# Pairing with an Edge Strand beside a Greasy Groove: A Minibinder on a Streptomyces Isomerase-Family Domain

Some protein surfaces ask two things of a partner at once: to satisfy exposed backbone and to cover oily side chains. This is such a site. The target is the mycothiol-dependent maleylpyruvate isomerase metal-binding domain-containing protein from Streptomyces; its partner is a 63-residue minibinder. Structures and effects alike are computed by a structural model: they are likely, but no experiment has verified them.

Target sequence: MTTDRTDFDPAAALARIAAATGQLLGTAAKFTDADVRAPSLLPDWSRGHVLTHLARNADGGRHPLTWARTGTETPEYPSLAARAEQIESGAGRGAAELLADLRDSAAAFEAEYRRMPPEGWHRIVRWTRGHAPAVRLHATDTGTGHVIGGDPSAPVVRGSQGSLPAWLMGRSPGTDLVVDDARDLPRPPFLY

Starting binder: MAYKYTVSYKPHYPRAIVENSDKKFDFDNVDKEELLEILVDFLNGKPLSDEQLEKLIKALFKQ

Folding the sequences together gives this model.
């Protein structure tokens, strides 16, 4: 089963990526060492974890581009353990190191993106999702329940049909979600 | 689990978390109830149809 995007415009996509990158770098440039050690909006992660994650996602996003261009399999991450270790090992760095890593990883991604020949955008690569947390979901507006991971002791997370997917996809920190029994909100799955 | 896709679905920078203004997202052209069901099925490793997978990918990789 293969999905092909015939309406994909690489130049328009790169412009959106560049705008988001500029916002990220502008925000990160304001951080001091103390700021990067402060908690982020994600549970148990400092801002240093978030910035390291974004840099490694840029590296990981570059690998499918290289794969499509060269035909040599280059997976996003060598393993799930390597991904977690890369994030944790980088998270304690100072603000200047984190900013440089973001700049360098973003530049490397853009360079690989610009190397793609037009026919390369239609090449087949594989997407491997990571593990999801065990969680039980309750949609407060519809009353429906969902189970991820099949663990009956997993936390129950409550929110709307719009809020739950935003959190699962990493687009929301989940501050509008309620977790039963005063338990901590789990870290959402990072889908790439 | 791995899904085979044209690379045009993968090449983007991860979205930044905006610390001051990240209160709401708009999932254009995807029913919210349907998106949650697709996400849950995907995260549990259940097969998705081509249509469902396209919806998931658009939600993950487009604004």
């Amino acid at each position: 089963m293969t999905t092909d995007r015939t309406d994909f415009d690489p130049a328009a996509a790169l412009a959106r990526i560049a705008a988001a990158t500029g916002q990220l770098l502008g925000t990160a440039a304001k951080f001091t060492d103390a700021d990067v050690r402060a908690p982020s909006l994600l549970p148990d992660w400092s801002r240093g974890h978030v910035l390291t994650h974004l840099a490694r996602n840029a590296d990981g996003g570059r690998h499918p581009l290289t794969w499509a261009r060269t035909g040599t399999e280059t997976p996003e991450y060598p393993s799930l353990a390597a991904r977690a270790e890369q994030i944790e090992s980088g998270a304690g760095r100072g603000a200047a190191e984190l900013l440089a890593d973001l700049r360098d990883s973003a530049a490397a991604f853009e360079a690989e993106y610009r190397r793609m020949p037009p026919e390369g955008w239609h090449r087949i690569v594989r997407w491997t999702r990571g593990h999801a947390p065990a969680v039980r979901l309750h949609a407060t507006d519809t009353g429906t329940g969902h189970v991820i991971g099949g663990d009956p002791s997993a936390p129950v997370v409550r929110g709307s049909q719009g809020s739950l997917p935003a959190w699962l996809m990493g687009r929301s920190p989940g501050t509008d979600l309620v977790v039963d029994d005063a338990r901590d909100l789990p870290r959402p799955p990072f889908l790439y | 689990m791995a899904y085979k896709y044209t690379v045009s679905y993968k090449p983007h920078y991860p979205r930044a978390i905006v610390e001051n203004s990240d209160k709401k997202f708009d999932f254009d052209n995807v029913d919210k109830e349907e998106l949650l069901e697709i996400l849950v099925d995907f995260l549990n490793g259940k097969p998705l149809s081509d249509e469902q997978l396209e919806k998931l990918i658009k939600a993950l990789f487009k604004q």

## The interface at the outset

The binder's first residues run along target residues 121–127, pairing backbone to backbone. Its helix 2 lies over a hydrophobic patch that includes the target's I148, P165, L168 and M169, and helix 3 closes over W127 and L191. Each mutant below is built on the baseline, the best design so far. A mutant predicted to improve on it becomes the new baseline; otherwise the baseline stands.

## Helix 2 and the paired segment

The first mutant combines L39V, L43P and A59L. In the baseline, binder L39 lies on target P165, L168 and M169; L43 sits among A132, I148, L168 and P189; A59 makes a backbone hydrogen bond to R171. L39V, L43P and A59L / the target: strongly unfavorable, as predicted. The model settles on no reliable placement, so new contacts cannot be read. Proline tends to break helices, which may contribute, but the three changes are not separated.

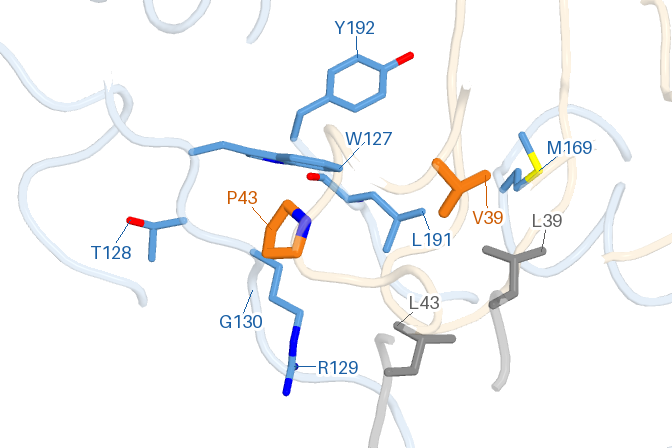
L43P and L39V, modelled on the earlier design's pose, near target M169 and L191, with the old side chains gray, the new ones orange and the target's residues blue. These views use one predicted model apiece and draw its polar contacts as dashes; the text counts only contacts that most of the models share.

Next come V7W, K32S and L36W. Binder V7 touches target P64, L65, A68, W121 and V125 while its backbone pairs with R123; K32 rests on Q161 and G162; L36 covers H146, L164 and P165. V7W, K32S and L36W, when placed in the baseline, are predicted to shift binding unfavorably. Again no dependable pose emerges. Two tryptophans are probably too large for the spaces that valine and leucine occupy.

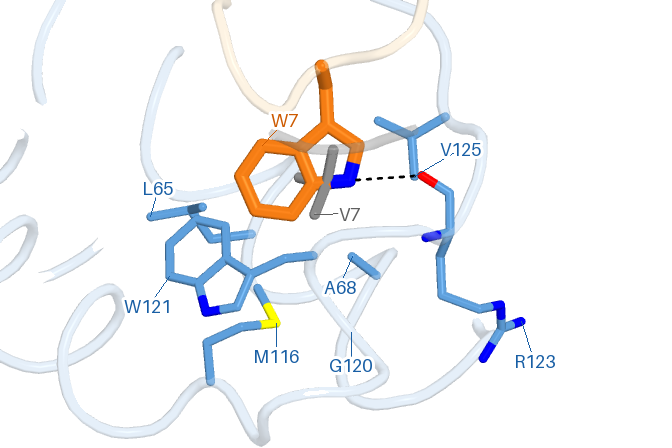
V7W beside target L65, A68, W121 and V125.

The next mutant carries L48F, in a loop with no lasting target contact, and L53A, in helix 3, where the leucine only grazes target W127. Next to the baseline, the L48F, L53A variant is predicted to bind the target worse. Its placement is unclear, and the baseline contacts do not explain the loss.

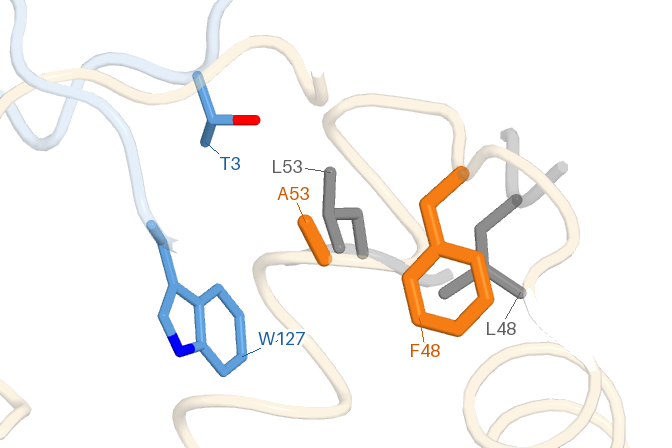
L48F and L53A, modelled on the earlier design's pose, with target T3 and W127.

Y5I, A16W and L35M follow. Binder Y5 pairs through its backbone with target V125 and lays its ring on W127; A16 lightly touches L54; L35 covers P165. The binder with Y5I, A16W and L35M should, by prediction, bind the target less avidly than the baseline. With no clear pose, only an inference is possible: isoleucine removes an aromatic ring from beside W127.

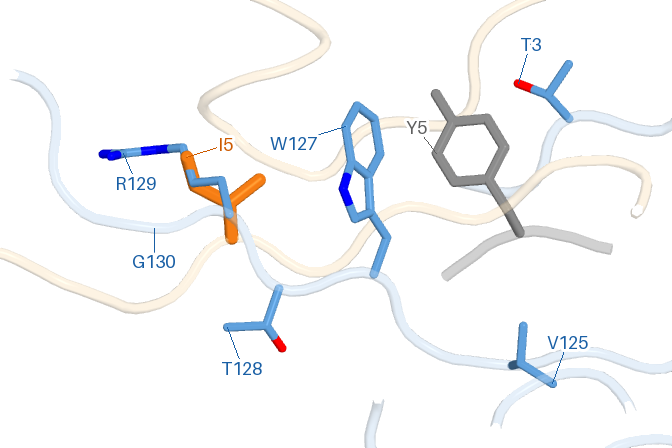
Y5I, modelled on the earlier design's pose, with target V125, W127 and R129.

## The target's N-terminal loop and the ends of the binder

This mutant makes the changes K4E, S8R and F25M. Binder K4 lies along target I124 and R126; S8 touches F8 and W121 and pairs with W121's backbone; F25 rests on R171. After K4E, S8R and F25M, the binder is expected to show a gain in affinity over the baseline. R8 keeps the pairing with W121, and its side chain adds hydrogen bonds to the backbone of T3 and D4. E4 stays beside I124 and R126, while M25 touches A166 and R171. Arginine's positive charge probably suits the neighborhood of D4, though the credit remains shared. All three changes are carried forward.

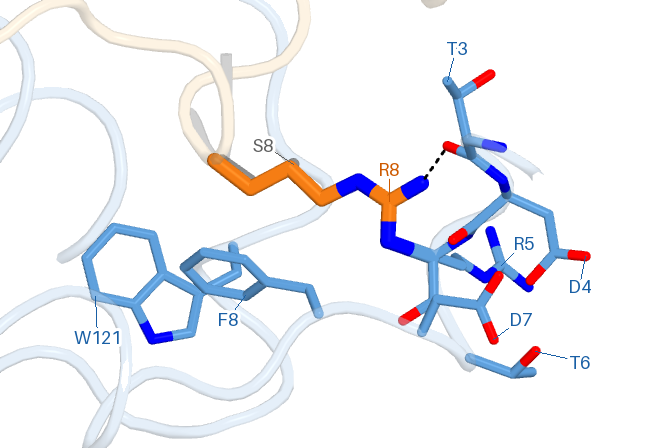
S8R beside target T3, D4, F8 and W121.

On this new baseline come Y3L, L60S and F61P. Binder Y3 pairs with and packs against target W127; L60 covers W127, M169, L191 and Y192, with a backbone hydrogen bond to R171; F61 merely brushes R171. Y3L, L60S and F61P / the target: strongly unfavorable, as predicted. No reliable pose is available. Serine is small and polar, a likely poor substitute for leucine among these hydrophobic neighbors.

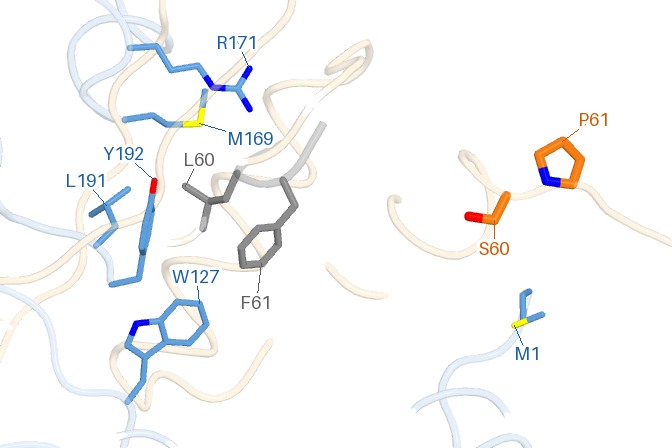
L60S and F61P, modelled on the earlier design's pose, with target W127, M169, R171 and L191.

R8A and Y9M are tested together. Binder R8 holds the backbone of target T3 and D4 and packs on D4, F8 and W121; Y9 has only a marginal touch on T3. R8A and Y9M, when placed in the baseline, are predicted to shift binding unfavorably. A8 retains F8, W121 and the backbone pairing, but not the side-chain hydrogen bonds; M9 has no lasting contact. Losing arginine's polar reach is the likelier cost, though Y9M is not excluded.

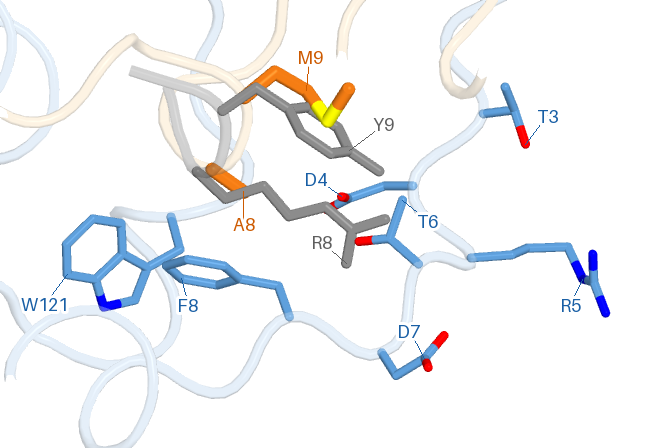
R8A and Y9M beside target T3, D4, F8 and W121.

The next mutant has R15Y, at a position without a lasting contact, and L43Y, where leucine packs on target A132, I148 and L168. Next to the baseline, the R15Y, L43Y variant is predicted to bind the target worse. Yet Y43 gains contacts with P189 and L191, and its side chain hydrogen-bonds to the backbone of L168 and P189; Y15 just reaches L24. Meanwhile binder Y5 loses V125 and R126. Perhaps the bulkier ring is accommodated only at the expense of contacts elsewhere.

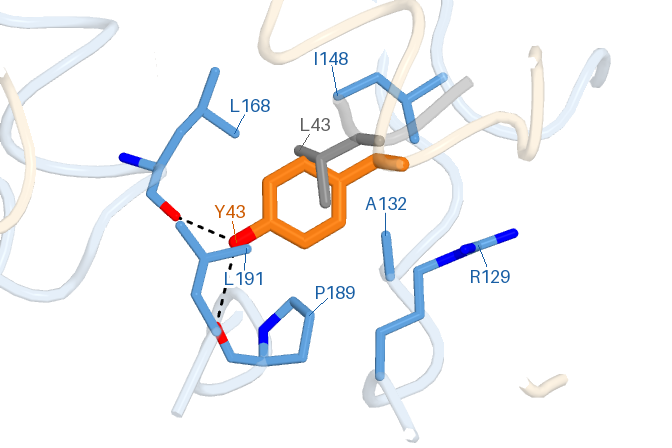
L43Y among target A132, I148, L168, P189 and L191.

## The middle of helix 1 and the loop before helix 2

Y3L returns here, with H12R and F27Y. Binder Y3 pairs with and covers target W127; H12 packs on I17 and F109; F27 touches A166 and M169. The binder with Y3L, H12R and F27Y should, by prediction, bind the target more avidly than the baseline. L3 preserves both the pairing and the packing at W127. R12 adds a side-chain hydrogen bond to N57 and another to the backbone of L54, while Y27's side chain bonds to the backbone of G162. The added polar contacts probably help, but no single change can claim the gain. All three enter the baseline.

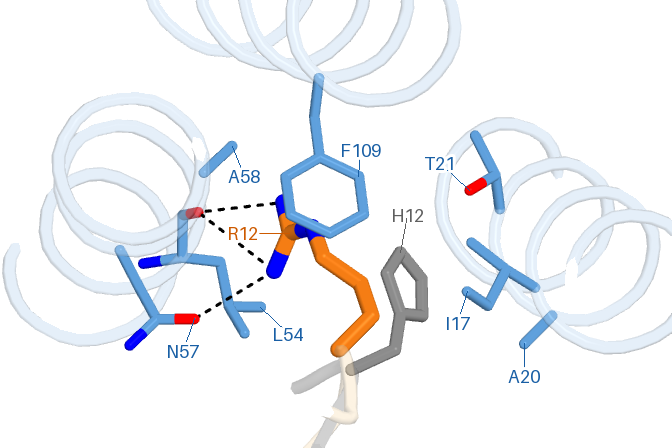
H12R beside target I17, L54, N57 and F109.

A2L and L35Y come next. Binder A2 rests on target R126, and L35 on P165. After A2L and L35Y, the binder is expected to show a large loss in affinity relative to the baseline. The model gives no firm placement. Tyrosine's extra size may be hard to fit where leucine covers P165, but A2L could also contribute.

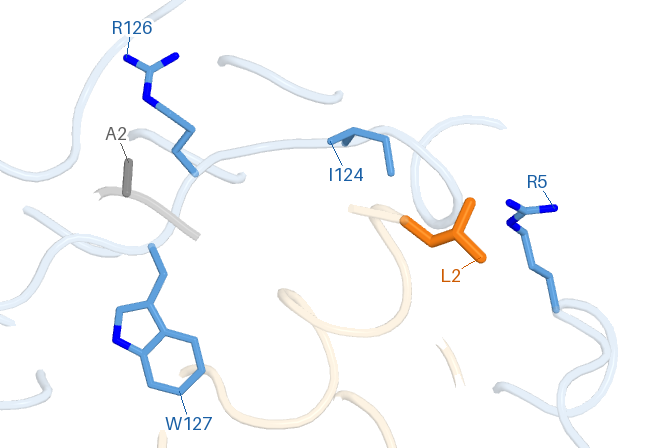
A2L, modelled on the earlier design's pose, with target I124, R126 and W127.

Another mutant joins A2W, R12F and N20V. Binder A2 touches target R126; R12 packs on I17, A58 and F109 and hydrogen-bonds to N57 and L54's backbone; N20 barely meets L41. A2W, R12F and N20V / the target: strongly unfavorable, as predicted. W2 stays on R126 and V20 gains L24, T27 and F31, but F12 keeps only I17 and F109. Phenylalanine's side chain cannot replace arginine's hydrogen bonds, a probable part of the loss.

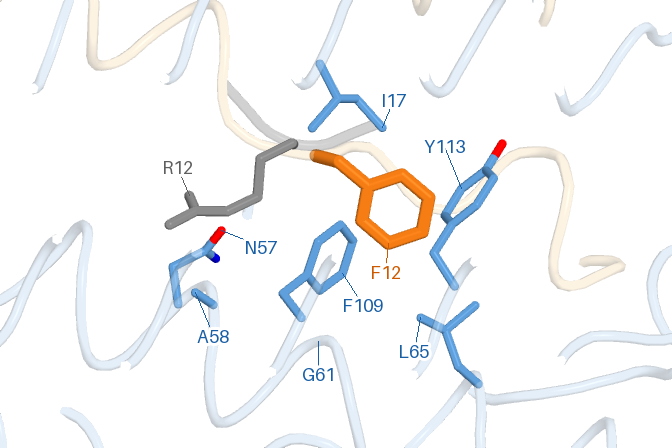
R12F beside target I17, N57, A58 and F109.

Y5H, T6S and Q63N are then combined. Binder Y5 pairs with target V125 and packs on V125, R126 and W127; T6 covers H122 and I124; Q63 skims R16. Y5H, T6S and Q63N, when placed in the baseline, are predicted to shift binding strongly and unfavorably. H5 keeps the pairing and W127 but gives up its packing on V125 and R126. S6 gains a side-chain hydrogen bond to W121's backbone but loses I124; N63 packs on R16. The smaller side chains at 5 and 6 probably cover too little surface.

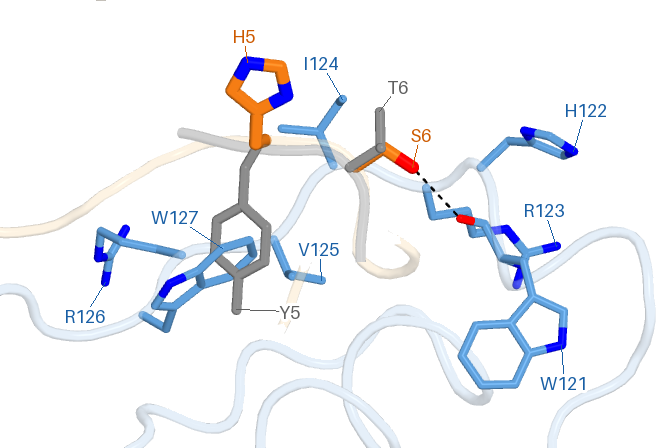
Y5H and T6S along target W121, H122, I124, V125 and W127.

## The leucine pocket and the outer face of helix 1

L3Y, L43N and L60I form the next mutant. Binder L3 pairs with and packs on target W127; L43 packs on A132, I148 and L168 and makes a backbone hydrogen bond to R129; L60 covers W127, M169 and L191. Next to the baseline, the L3Y, L43N, L60I variant is predicted to bind the target far worse. No clear pose supports a contact-by-contact account. Asparagine's polarity is a plausible problem in L43's hydrophobic setting.

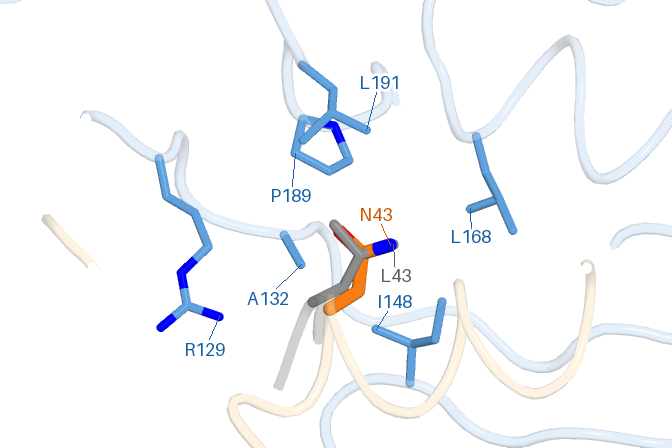
L43N among target A132, I148, L168 and P189.

With R8N, Y13T and E19R, three polar contacts are at stake. Binder R8 hydrogen-bonds to the backbone of target D4 and R5; Y13 packs on A20, T21 and L24 and hydrogen-bonds to T21; E19 forms a salt bridge with R171. The binder with R8N, Y13T and E19R should, by prediction, bind the target far less avidly than the baseline. The new pose is unresolved. E19R would place positive charge near positive R171, a likely source of repulsion.

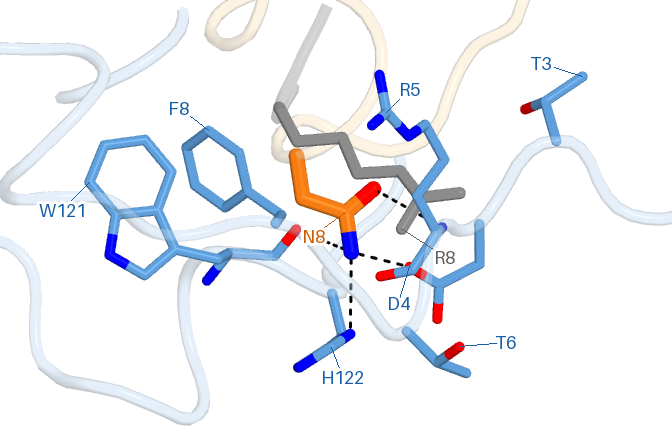
R8N with target D4, R5, F8 and W121.

P14S, I17T and Y27W come together next. Binder P14 packs on target Y192; I17 covers H53, L54 and Y192; Y27 reaches G162. After P14S, I17T and Y27W, the binder is expected to show a large loss in affinity relative to the baseline. The binder shifts on the target: S14 and T17 make only glancing contacts, and W27 exchanges G162 for A166 and R171. Smaller, more polar residues at 14 and 17 probably cover the hydrophobic surface less well.

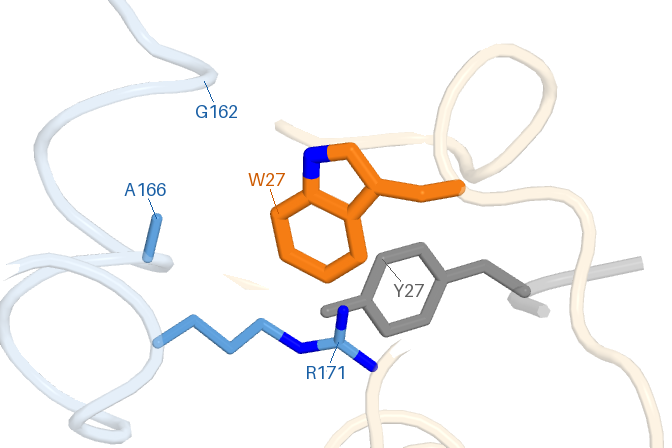
Y27W with target G162, A166 and R171, the old binder laid onto the new pose.

P11I and D22L are paired. Binder P11 has no lasting contact, while D22 slightly touches target L41. P11I and D22L / the target: favorable, as predicted. I11 now packs on A13, R16 and I17; L22 still only grazes L41. The binder also shifts: M1 pairs with V125, and L3 reaches P64 but gives up its pairing with W127. Isoleucine's hydrophobic surface probably suits A13 and I17, though D22L is not separated from it. Both changes are carried forward.

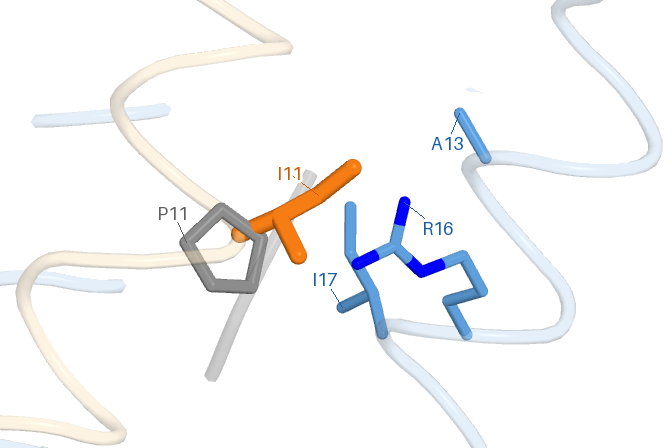
P11I beside target A13, R16 and I17, the old binder laid onto the new pose.

This last mutant is the overall best, predicted to bind far better than the starting design.

Final binder: MALEYTVRYKIRYPRAIVENSLKKMDYDNVDKEELLEILVDFLNGKPLSDEQLEKLIKALFKQ

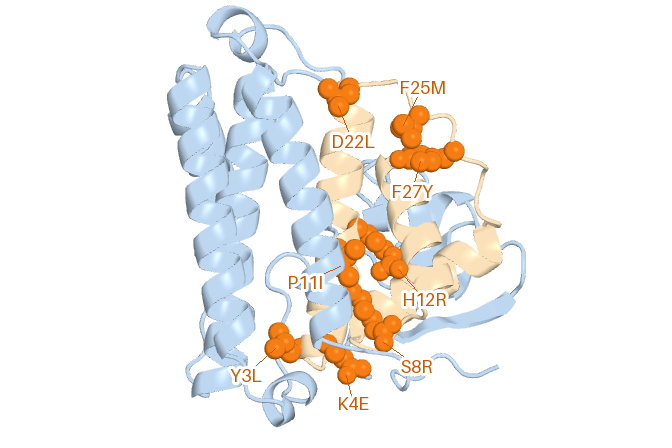
The whole final complex, with the target pale blue, the binder pale orange and the changed side chains as orange spheres.

## What this target wants from a binder

The predictions favor a hydrophobic helix 2: leucines at 35, 36, 39 and 43 cover the target's P165, M169 and I148 region. Every replacement tried there comes in a losing combination, so leucine is the safer choice, not a proven requirement. L60 likewise suits M169, L191 and Y192; serine and isoleucine both appear in losing mutants.

Along the paired segment, backbone hydrogen bonding needs to be kept. In the final pose, L3 pairs with W121 and R123 and packs between P64 and V125, while E4 forms a salt bridge with R5. On helix 1, the predictions favor isoleucine at 11 and 17, against A13 and L54 respectively, and tyrosine at 13, which hydrogen-bonds to H53 and R83.

Some lessons depend on the pose. R8 and R12 accompany predicted gains through polar contacts in the earlier pose, but those contacts are absent from the final one, where R12 instead lies near like-charged R16. Their value there remains open.

The predictions advise against proline within helix 2, polar residues in the leucine pocket, unsupported bulk in tight spaces, and positive charge facing R171. Because every mutant combines changes, each warning marks a likely risk rather than an isolated cause.